The target is the reverse transcriptase Ty1/copia-type domain-containing protein from Lentinus tigrinus, possibly a single domain of it.

Target sequence: MSASASSISTAPRTYDPSDFPKEVDEIVPQGPRPTRAYGIIIDQECIRRRAMILLKEEGQDPAQMDPKELRKTMMDFTVTTISDDVYYEVPGLPRFRRNLILMDGSKGTYLLVFKDDSSYVAMKSHLDPEDVKKAKKFLGLHRQAAKWHNVTGAVY

Starting binder sequence: RLDFREIVDFIAEVFYESGDLGDDRVEEVLDEVLEEFGIDPNSDDVRVIRLQVKIIRRRLRKFERR

Predicted starting complex, target first:
């Protein structure tokens, strides 16, 4: 509509290429990798639930899918985009990089990060507790408390 | 080896550059992905990637409507 309407919209576009960091290695080498991160755990059940919602929205019955294709949908693609879905749903969350850290590769668990110690921006960006609550509700994780974790895994 | 994160990002970029989220775009975008990443059109991955193109298009349509 008008230019004033566009200036009022503060929701980031989840899939705008300018919102993604350039090559992760090009951005990350200027600062230390996180060692402490504040967030919530994303487990395989959470990933599965997201995948089922996405498949249902596309009219795809999981029971009719080749099991290999279903596995790739869940483990390779849904994991890759789950943080984007959260930021689309809860646009007030700080977005300073890709916000997913591998926690346990053998169990396929990740940390969805709201703050971390990798940079001033990552540590000091405003984090509204209501936005954290919305993210947890969106993912079906309302019982989990966000907390600080020691982290060593790859950042996504 | 396939970097699924890069595939997702590329799909979104292609949709964003054209601004066209129509139903006919799914196969066009899929073809661009297959070319960009060197994916055999007969690969087992093609159906999964097509599904991702559809999913990403739906996310972008929802974003535009807000």
């Amino acid at each position: 509509m008008s230019a004033s309407a566009s200036s009022i919209s503060t929701a980031p576009r989840t899939y705008d290429p300018s919102d993604f960091p350039k090559e992760v290695d090009e951005i990350v080498p200027q600062g230390p990798r996180p060692t402490r991160a504040y967030g919530i755990i994303i487990d395989q059940e959470c990933i599965r639930r997201r995948a089922m919602i996405l498949l249902k929205e596309e009219g795809q019955d999981p029971a009719q899918m080749d099991p290999k294709e279903l596995r790739k949908t869940m483990m390779d693609f849904t994991v890759t985009t789950i943080s984007d879905d959260v930021y689309y749903e809860v646009p007030g969350l700080p977005r300073f990089r890709r916000n997913l850290i591998l926690m346990d590769g053998s169990k396929g668990t990740y940390l969805l990060v709201f703050k971390d110690d990798s940079s001033y921006v990552a540590m000091k960006s405003h984090l509204d507790p209501e936005d954290v609550k919305k993210a947890k509700k969106f993912l079906g994780l309302h019982r989990q408390a966000a907390k600080w974790h020691n982290v060593t895994g790859a950042v996504y | 080896r396939l970097d699924f994160r890069e595939i997702v990002d590329f799909i979104a970029e292609v949709f964003y550059e054209s601004g066209d989220l129509g139903d006919d775009r799914v196969e066009e975008v899929l073809d661009e992905v297959l070319e960009e990443f060197g994916i055999d059109p007969n690969s087992d991955d093609v159906r999964v990637i097509r599904l991702q193109v559809k999913i990403i298009r739906r996310r972008l349509r929802k974003f535009e409507r807000r």

All structures here are computational predictions, and every outcome comes from assessing their binding interfaces rather than from measurement.

## Variant 1

The starting binder is the first template, the running best on which edits are made. What does p.Phe63Arg, late in helix 3, do?

Prediction: The modelled interface improves, and this variant becomes the template. Arginine packs against target Tyr88 as phenylalanine did, and the binder shifts position. A positive charge may suit this acidic part of the target, though the contacts show no clear cause.

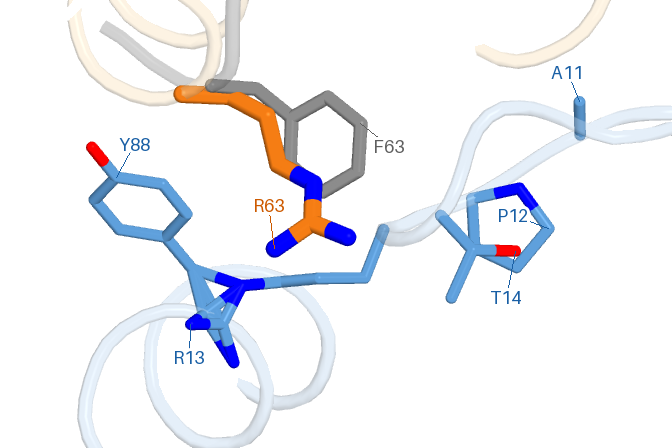
p.Phe63Arg with target Ala11 to Thr14 and Tyr88; the old side chain is gray, the new one orange and the target's residues blue. Only one of the repeated predictions is pictured each time, with dashes for its possible hydrogen bonds; the text counts only contacts that most of the models share.

## Variant 2

How does p.Gln52His, in helix 3, fare?

Prediction: This is a large predicted loss. Glutamine rests on target Phe77, while histidine also reaches Thr73. The binder moves, bringing its Ile55 and Ile56 onto Phe77, but its Phe4 and Val48 leave that ring and its Arg47 stops packing on target Glu69. The rigid histidine probably disturbs the fit around Phe77.

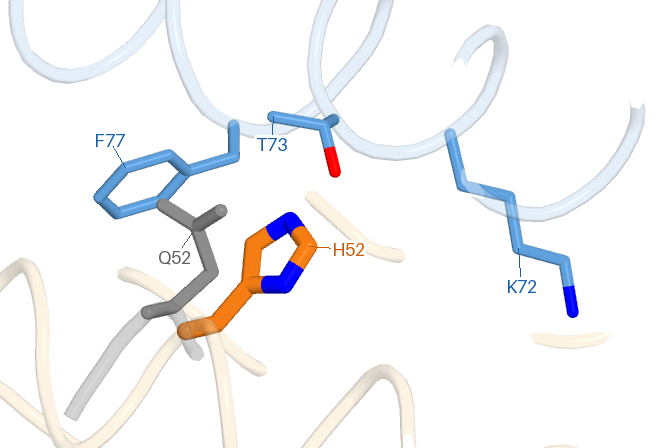
p.Gln52His with target Lys72, Thr73 and Phe77.

## Variant 3

Does the conservative p.Arg59Lys, in helix 3, matter?

Prediction: The variant is predicted to bind better and becomes the template. Lysine keeps arginine's hydrogen bond to target Thr81 and salt bridge to Asp85, and adds packing on Leu54. Its slimmer chain may fit well enough to outweigh a close approach to target Arg50 and the loss of contact between binder Leu51 and target Glu58 as the pose shifts.

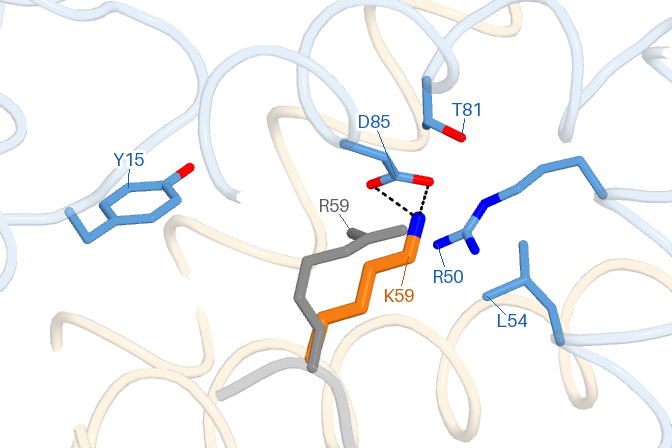
p.Arg59Lys with target Tyr15, Arg50, Leu54, Thr81 and Asp85.

## Variant 4

What follows from p.Gln52Phe?

Prediction: The modelled interface deteriorates sharply. Like histidine, phenylalanine touches target Thr73 as well as Phe77. Binder Ile55 and Ile56 again replace Phe4 and Val48 on Phe77, and binder Val8 leaves target Thr81. Since polar and nonpolar rings act alike, shape seems the likelier problem.

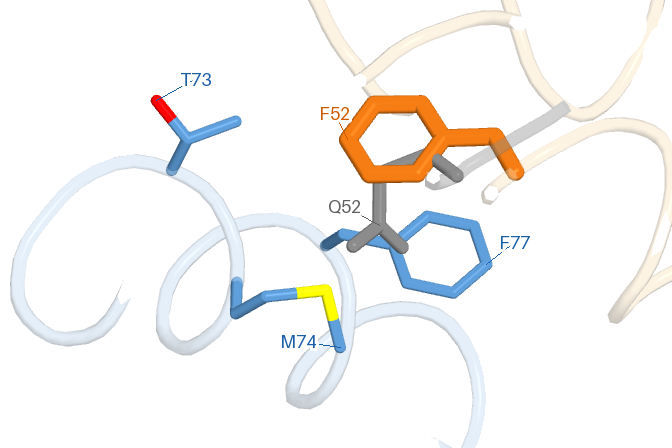
p.Gln52Phe with target Thr73, Met74 and Phe77.

## Variant 5

What is the effect of p.Lys54Arg, in helix 3?

Prediction: Predicted binding is about the same, so the template stays. Lysine packs on target Glu58; in a shifted pose, arginine adds a salt bridge and a hydrogen bond to that residue's backbone. These bring no net benefit, perhaps because water competes for the same groups.

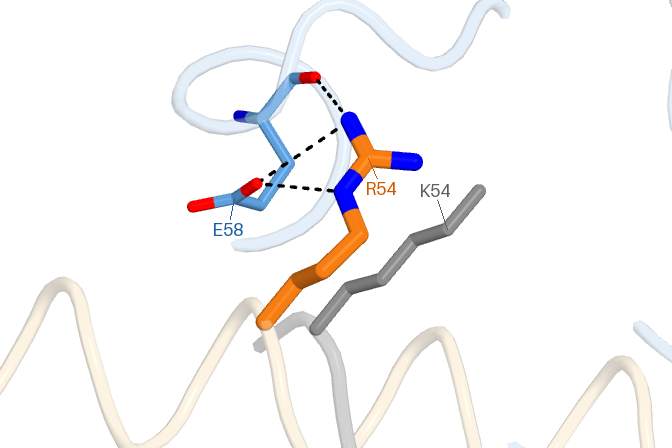
p.Lys54Arg with target Glu58.

## Variant 6

How does the binder respond to p.Lys59Phe?

Prediction: The predicted loss is large, and the binder can no longer be placed reliably. Phenylalanine could in principle pack on target Leu54, but cannot reproduce lysine's bonds to Thr81 and Asp85. With arginine also accommodated here, the site appears to need a flexible, positive side chain.

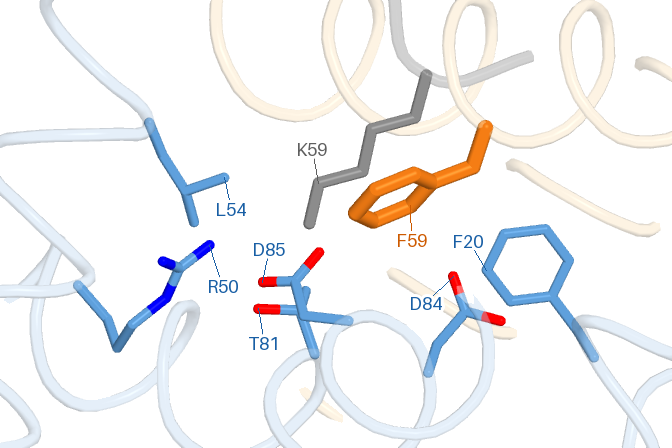
p.Lys59Phe with target Phe20, Arg50, Leu54, Thr81, Asp84 and Asp85.

## Variant 7

What happens with p.Phe4Leu/p.Arg58Lys, in helices 1 and 3?

Prediction: The pair is predicted to bind worse. Leu4 retains phenylalanine's contacts with target Asp76 and Phe77. Lys58 keeps the hydrogen bond to the target Glu57 backbone, but loses arginine's packing on Glu57 and salt bridge to Glu58. Those losses or leucine's smaller surface could be responsible; the edits cannot be separated.

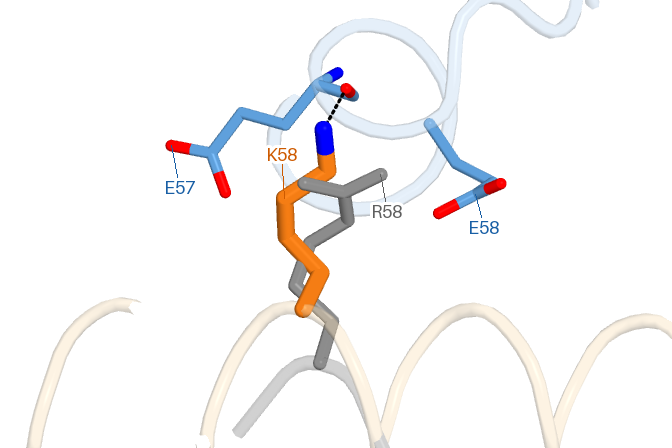
p.Arg58Lys with target Glu57 and Glu58.

## Variant 8

What does p.Gly19Ala, in the loop after helix 1, do?

Prediction: The modelled interface deteriorates greatly, leaving no dependable pose. Gly19 only grazes target Met1, so contacts do not explain this. The loop may need a backbone conformation that glycine adopts more easily than alanine.

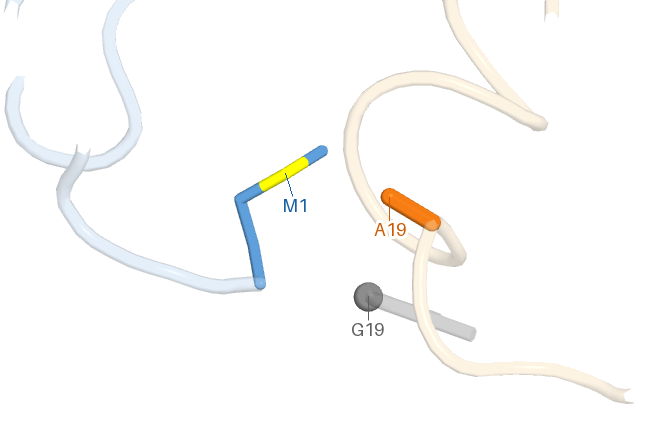
p.Gly19Ala, laid onto the template's pose, with target Met1.

## Variant 9

How does p.Arg47Tyr, early in helix 3, compare?

Prediction: It is predicted to bind far worse, and its placement is uncertain. Arginine both packs against target Glu69 and forms a salt bridge with it. Tyrosine offers bulk without charge, suggesting that the electrostatic pairing matters.

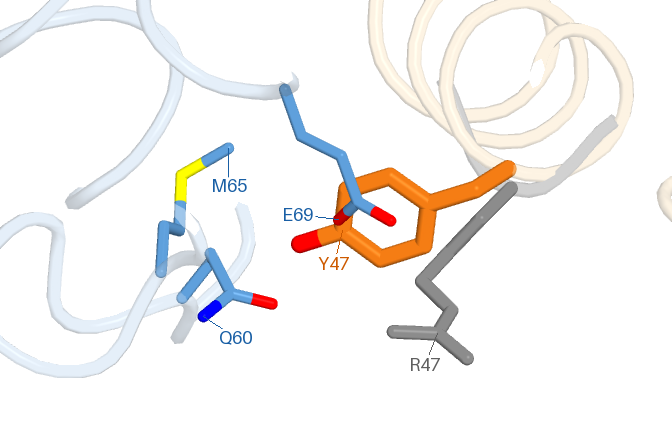
p.Arg47Tyr, laid onto the template's pose, with target Gln60, Met65 and Glu69.

## Variant 10

And p.Arg47Asp, at the same position?

Prediction: A large predicted loss results, again without a trustworthy pose. Aspartate is shorter than arginine and would face target Glu69 with a like charge. Repulsion may contribute, although tyrosine suggests that removing the positive charge is damaging enough.

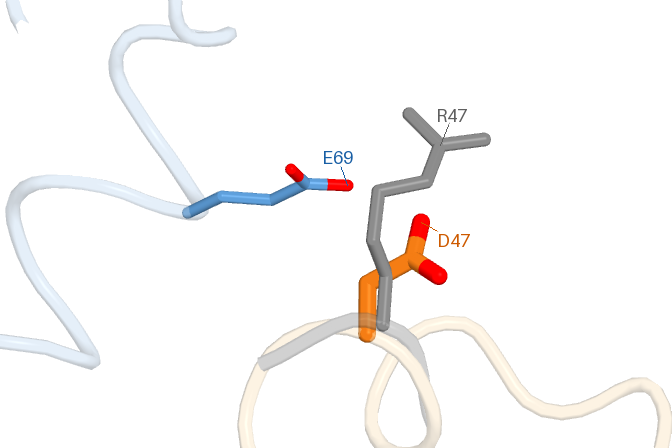
p.Arg47Asp, laid onto the template's pose, with target Glu69.

## Variant 11

What comes of p.Val48Lys, one residue along?

Prediction: The variant is predicted to bind much worse, with no convincing docked arrangement. Valine nestles among target Glu69, Lys72 and Phe77. Lysine probably brings too much length to this spot, along with a charge that Lys72 would repel.

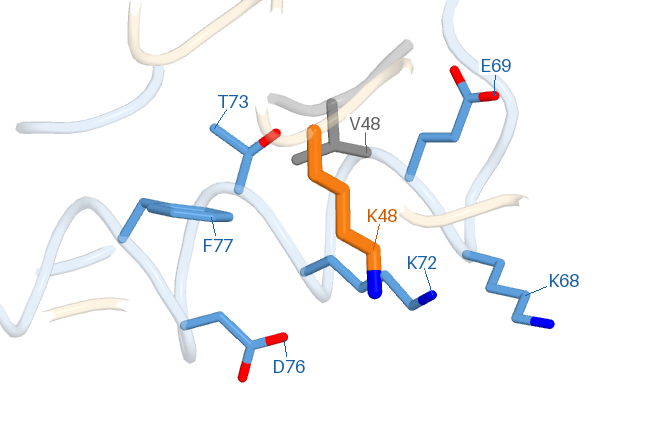
p.Val48Lys, laid onto the template's pose, with target Lys68, Glu69, Lys72, Thr73, Asp76 and Phe77.

## Variant 12

What does p.Tyr16Lys/p.Arg66Gly, in helix 1 and at the C-terminus, do?

Prediction: The modelled interface is about as good as before, and the template is kept. Tyr16 packs on target Ile8 and Pro17, whereas lysine finds no lasting partner. Arg66 packs on target Tyr88, which glycine only brushes. The binder shifts, and those original contacts appear dispensable.

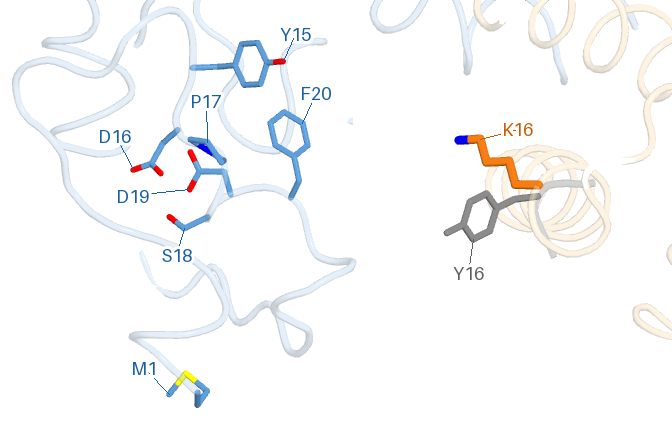
p.Tyr16Lys with target Met1 and Tyr15 to Phe20.

## Variant 13

Does p.Asp9Glu, in helix 1, make a difference?

Prediction: There is no clear predicted change, and the edit is not retained. Aspartate skims target Tyr15, while the longer glutamate skims Arg98; binder Leu51 also regains target Glu58. Neither acid engages firmly in these models, which may explain the tie.

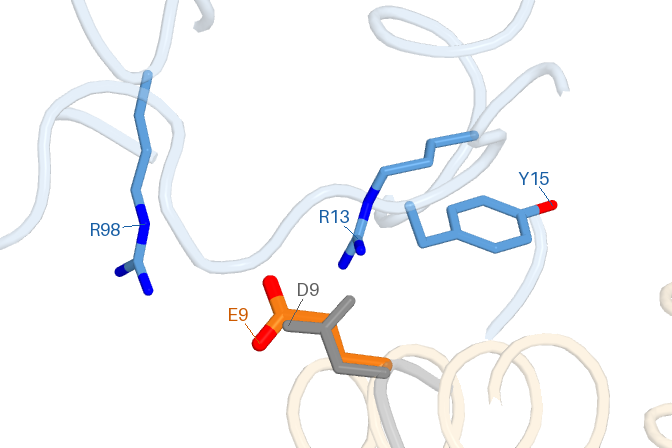
p.Asp9Glu with target Arg13, Tyr15 and Arg98.

## Variant 14

How does p.Asp45Pro/p.Glu64Arg, at opposite ends of helix 3, fare?

Prediction: The modelled interface deteriorates markedly. Asp45's salt bridge to target Lys72 and Glu64's packing on target Ser4 vanish, and neither replacement holds a steady contact. As the binder moves, its Leu60 meets target Phe20 but its Val48 leaves Lys72. Losing the grip on Lys72 is a plausible cause, though neither edit is isolated.

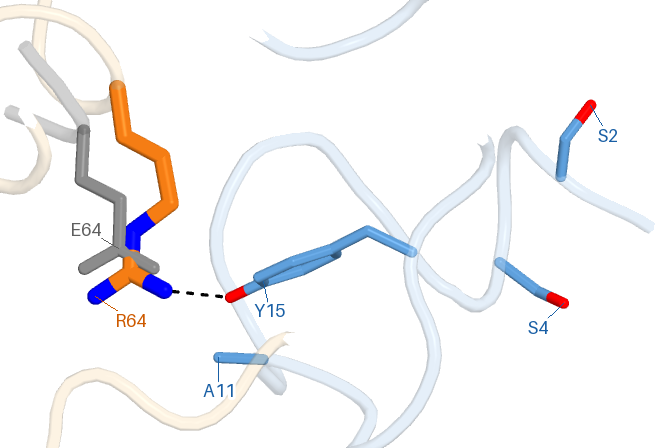
p.Glu64Arg with target Ser2, Ser4, Ala11 and Tyr15.

## Variant 15

What is the result of p.Gln52Phe/p.Arg63Ala, both in helix 3?

Prediction: The pair gives a large predicted loss. Phe52 again spans target Thr73 and Phe77, and binder Phe4 and Val48 come off Phe77. Ala63 reduces arginine's packing on target Tyr88 to faint contact with it and Thr14. Because p.Gln52Phe alone is so costly, little can be inferred about alanine.

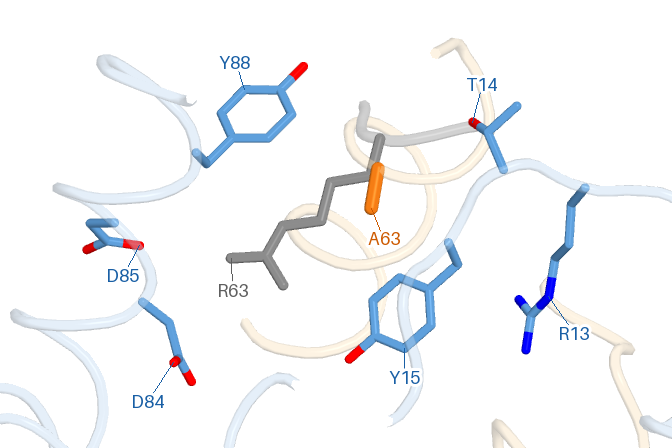
p.Arg63Ala with target Arg13 to Tyr15, Asp84, Asp85 and Tyr88.

## Variant 16

What does p.Arg5Ala, in helix 1, change?

Prediction: Predicted binding holds roughly level, so the template stands. Arginine packs on target Thr80 and Arg98, close to the latter's like charge. Alanine, in a shifted pose, keeps only Thr80. Lost packing and relieved repulsion may cancel.

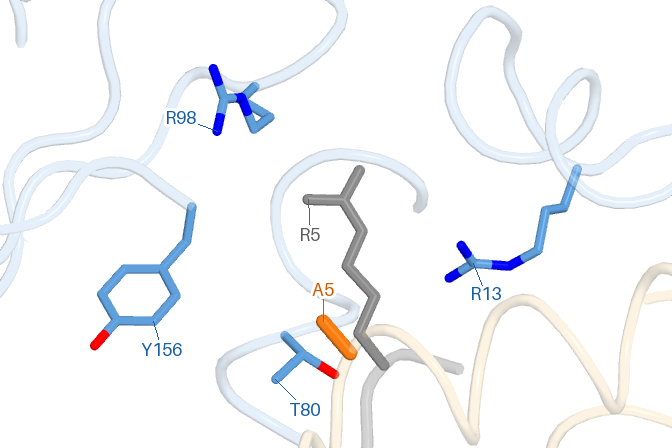
p.Arg5Ala with target Arg13, Thr80, Arg98 and Tyr156.

## Variant 17

What happens with p.Tyr16Arg/p.Glu64Ala, in helix 1 and just beyond helix 3?

Prediction: This is a predicted gain, and both edits enter the template. Position 16 trades target Ile8 and Pro17 for Phe20, while position 64 trades target Ser4 for Tyr15 and Phe20. In the new pose, binder Leu21 also packs on both rings, and binder Gly19 forms a backbone-to-backbone hydrogen bond with Tyr15. A small, nonpolar alanine and arginine's long chain may help this target loop settle against the binder, but neither edit can take sole credit.

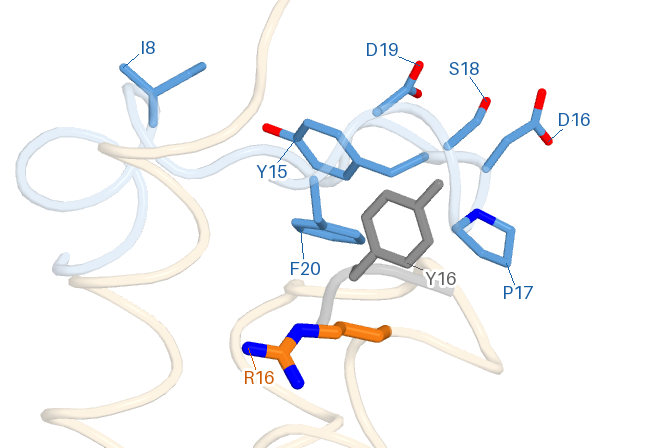
p.Tyr16Arg with target Ile8 and Tyr15 to Phe20.

## Variant 18

How does p.Lys54Glu/p.Arg63Phe, in helix 3, compare?

Prediction: The variant is predicted to bind far worse and lacks a reliable pose. Glu54 would put a negative charge where lysine packs on target Glu58. Arg63 now packs on target Pro21 and Tyr88 and forms a salt bridge with Asp85, a bond phenylalanine cannot make. Either edit could hurt, since both remove positive charge facing acidic residues.

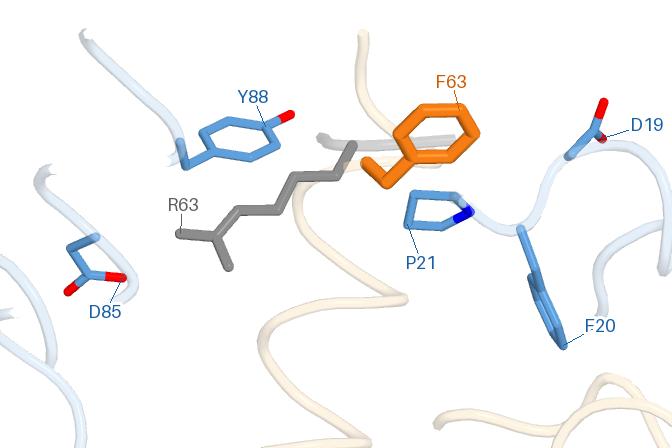
p.Arg63Phe with target Asp19, Phe20, Pro21, Asp85 and Tyr88.

## Variant 19

What is the effect of p.Arg47Lys?

Prediction: The modelled interface is essentially unchanged in quality, and the template remains. Lysine preserves both the packing and the salt bridge with target Glu69, while binder Arg66 picks up target Tyr15. Set beside tyrosine and aspartate, this suggests that position 47 needs a long, positive side chain of either kind.

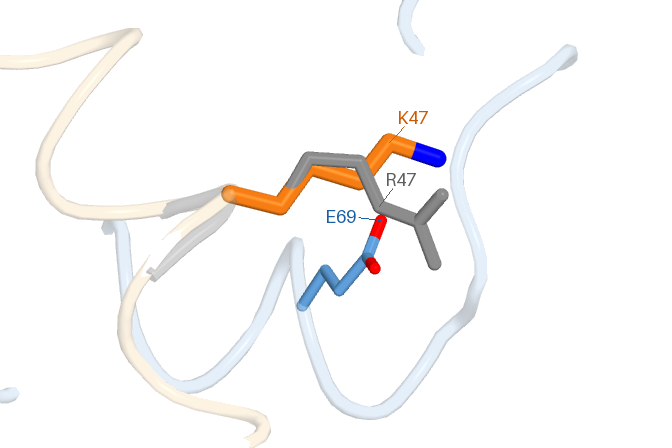
p.Arg47Lys with target Glu69.

## The resulting design

The best design overall is variant 17, carrying p.Tyr16Arg/p.Arg59Lys/p.Phe63Arg/p.Glu64Ala. It is predicted to bind far better than the starting binder, and its interface is modelled with confidence.

Final binder sequence: RLDFREIVDFIAEVFRESGDLGDDRVEEVLDEVLEEFGIDPNSDDVRVIRLQVKIIRRKLRKRARR

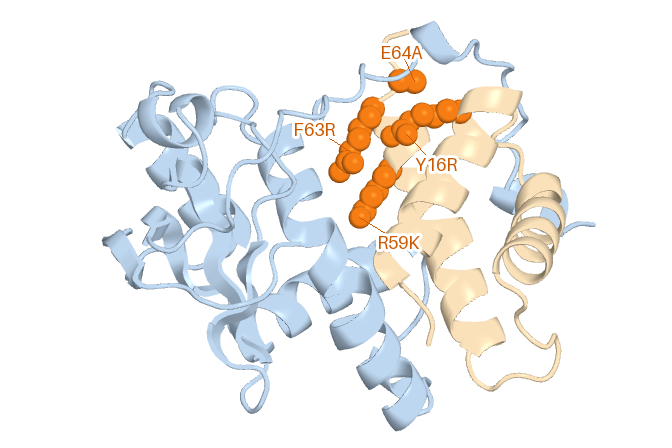
The whole final complex, with the target pale blue, the binder pale orange and side chains that differ from the start as orange spheres.

## What this target wants

The predictions favor close packing around target Phe77, supplied by binder Phe4, Ile7, Val8, Val48 and Gln52. They favor a compact, nonpolar residue at 48 over lysine, and flexible glutamine at 52 over a ring.

They also favor positive side chains along helix 3, facing the target's acids: arginine or lysine at binder position 47 for Glu69 and at 54 for Glu58, and Lys59 and Arg63 for Asp85. Aromatic or acidic replacements at these sites are best avoided. Binder Arg58, paired with target Glu58, and Asp45, paired with target Lys72, seem worth keeping, though each is changed only alongside another edit.

Against the target loop bearing Tyr15 and Phe20, the models favor binder Arg16 and Ala64 together, with glycine retained at 19. Binder positions 5, 9 and 66 appear more forgiving, at least for the edits tried.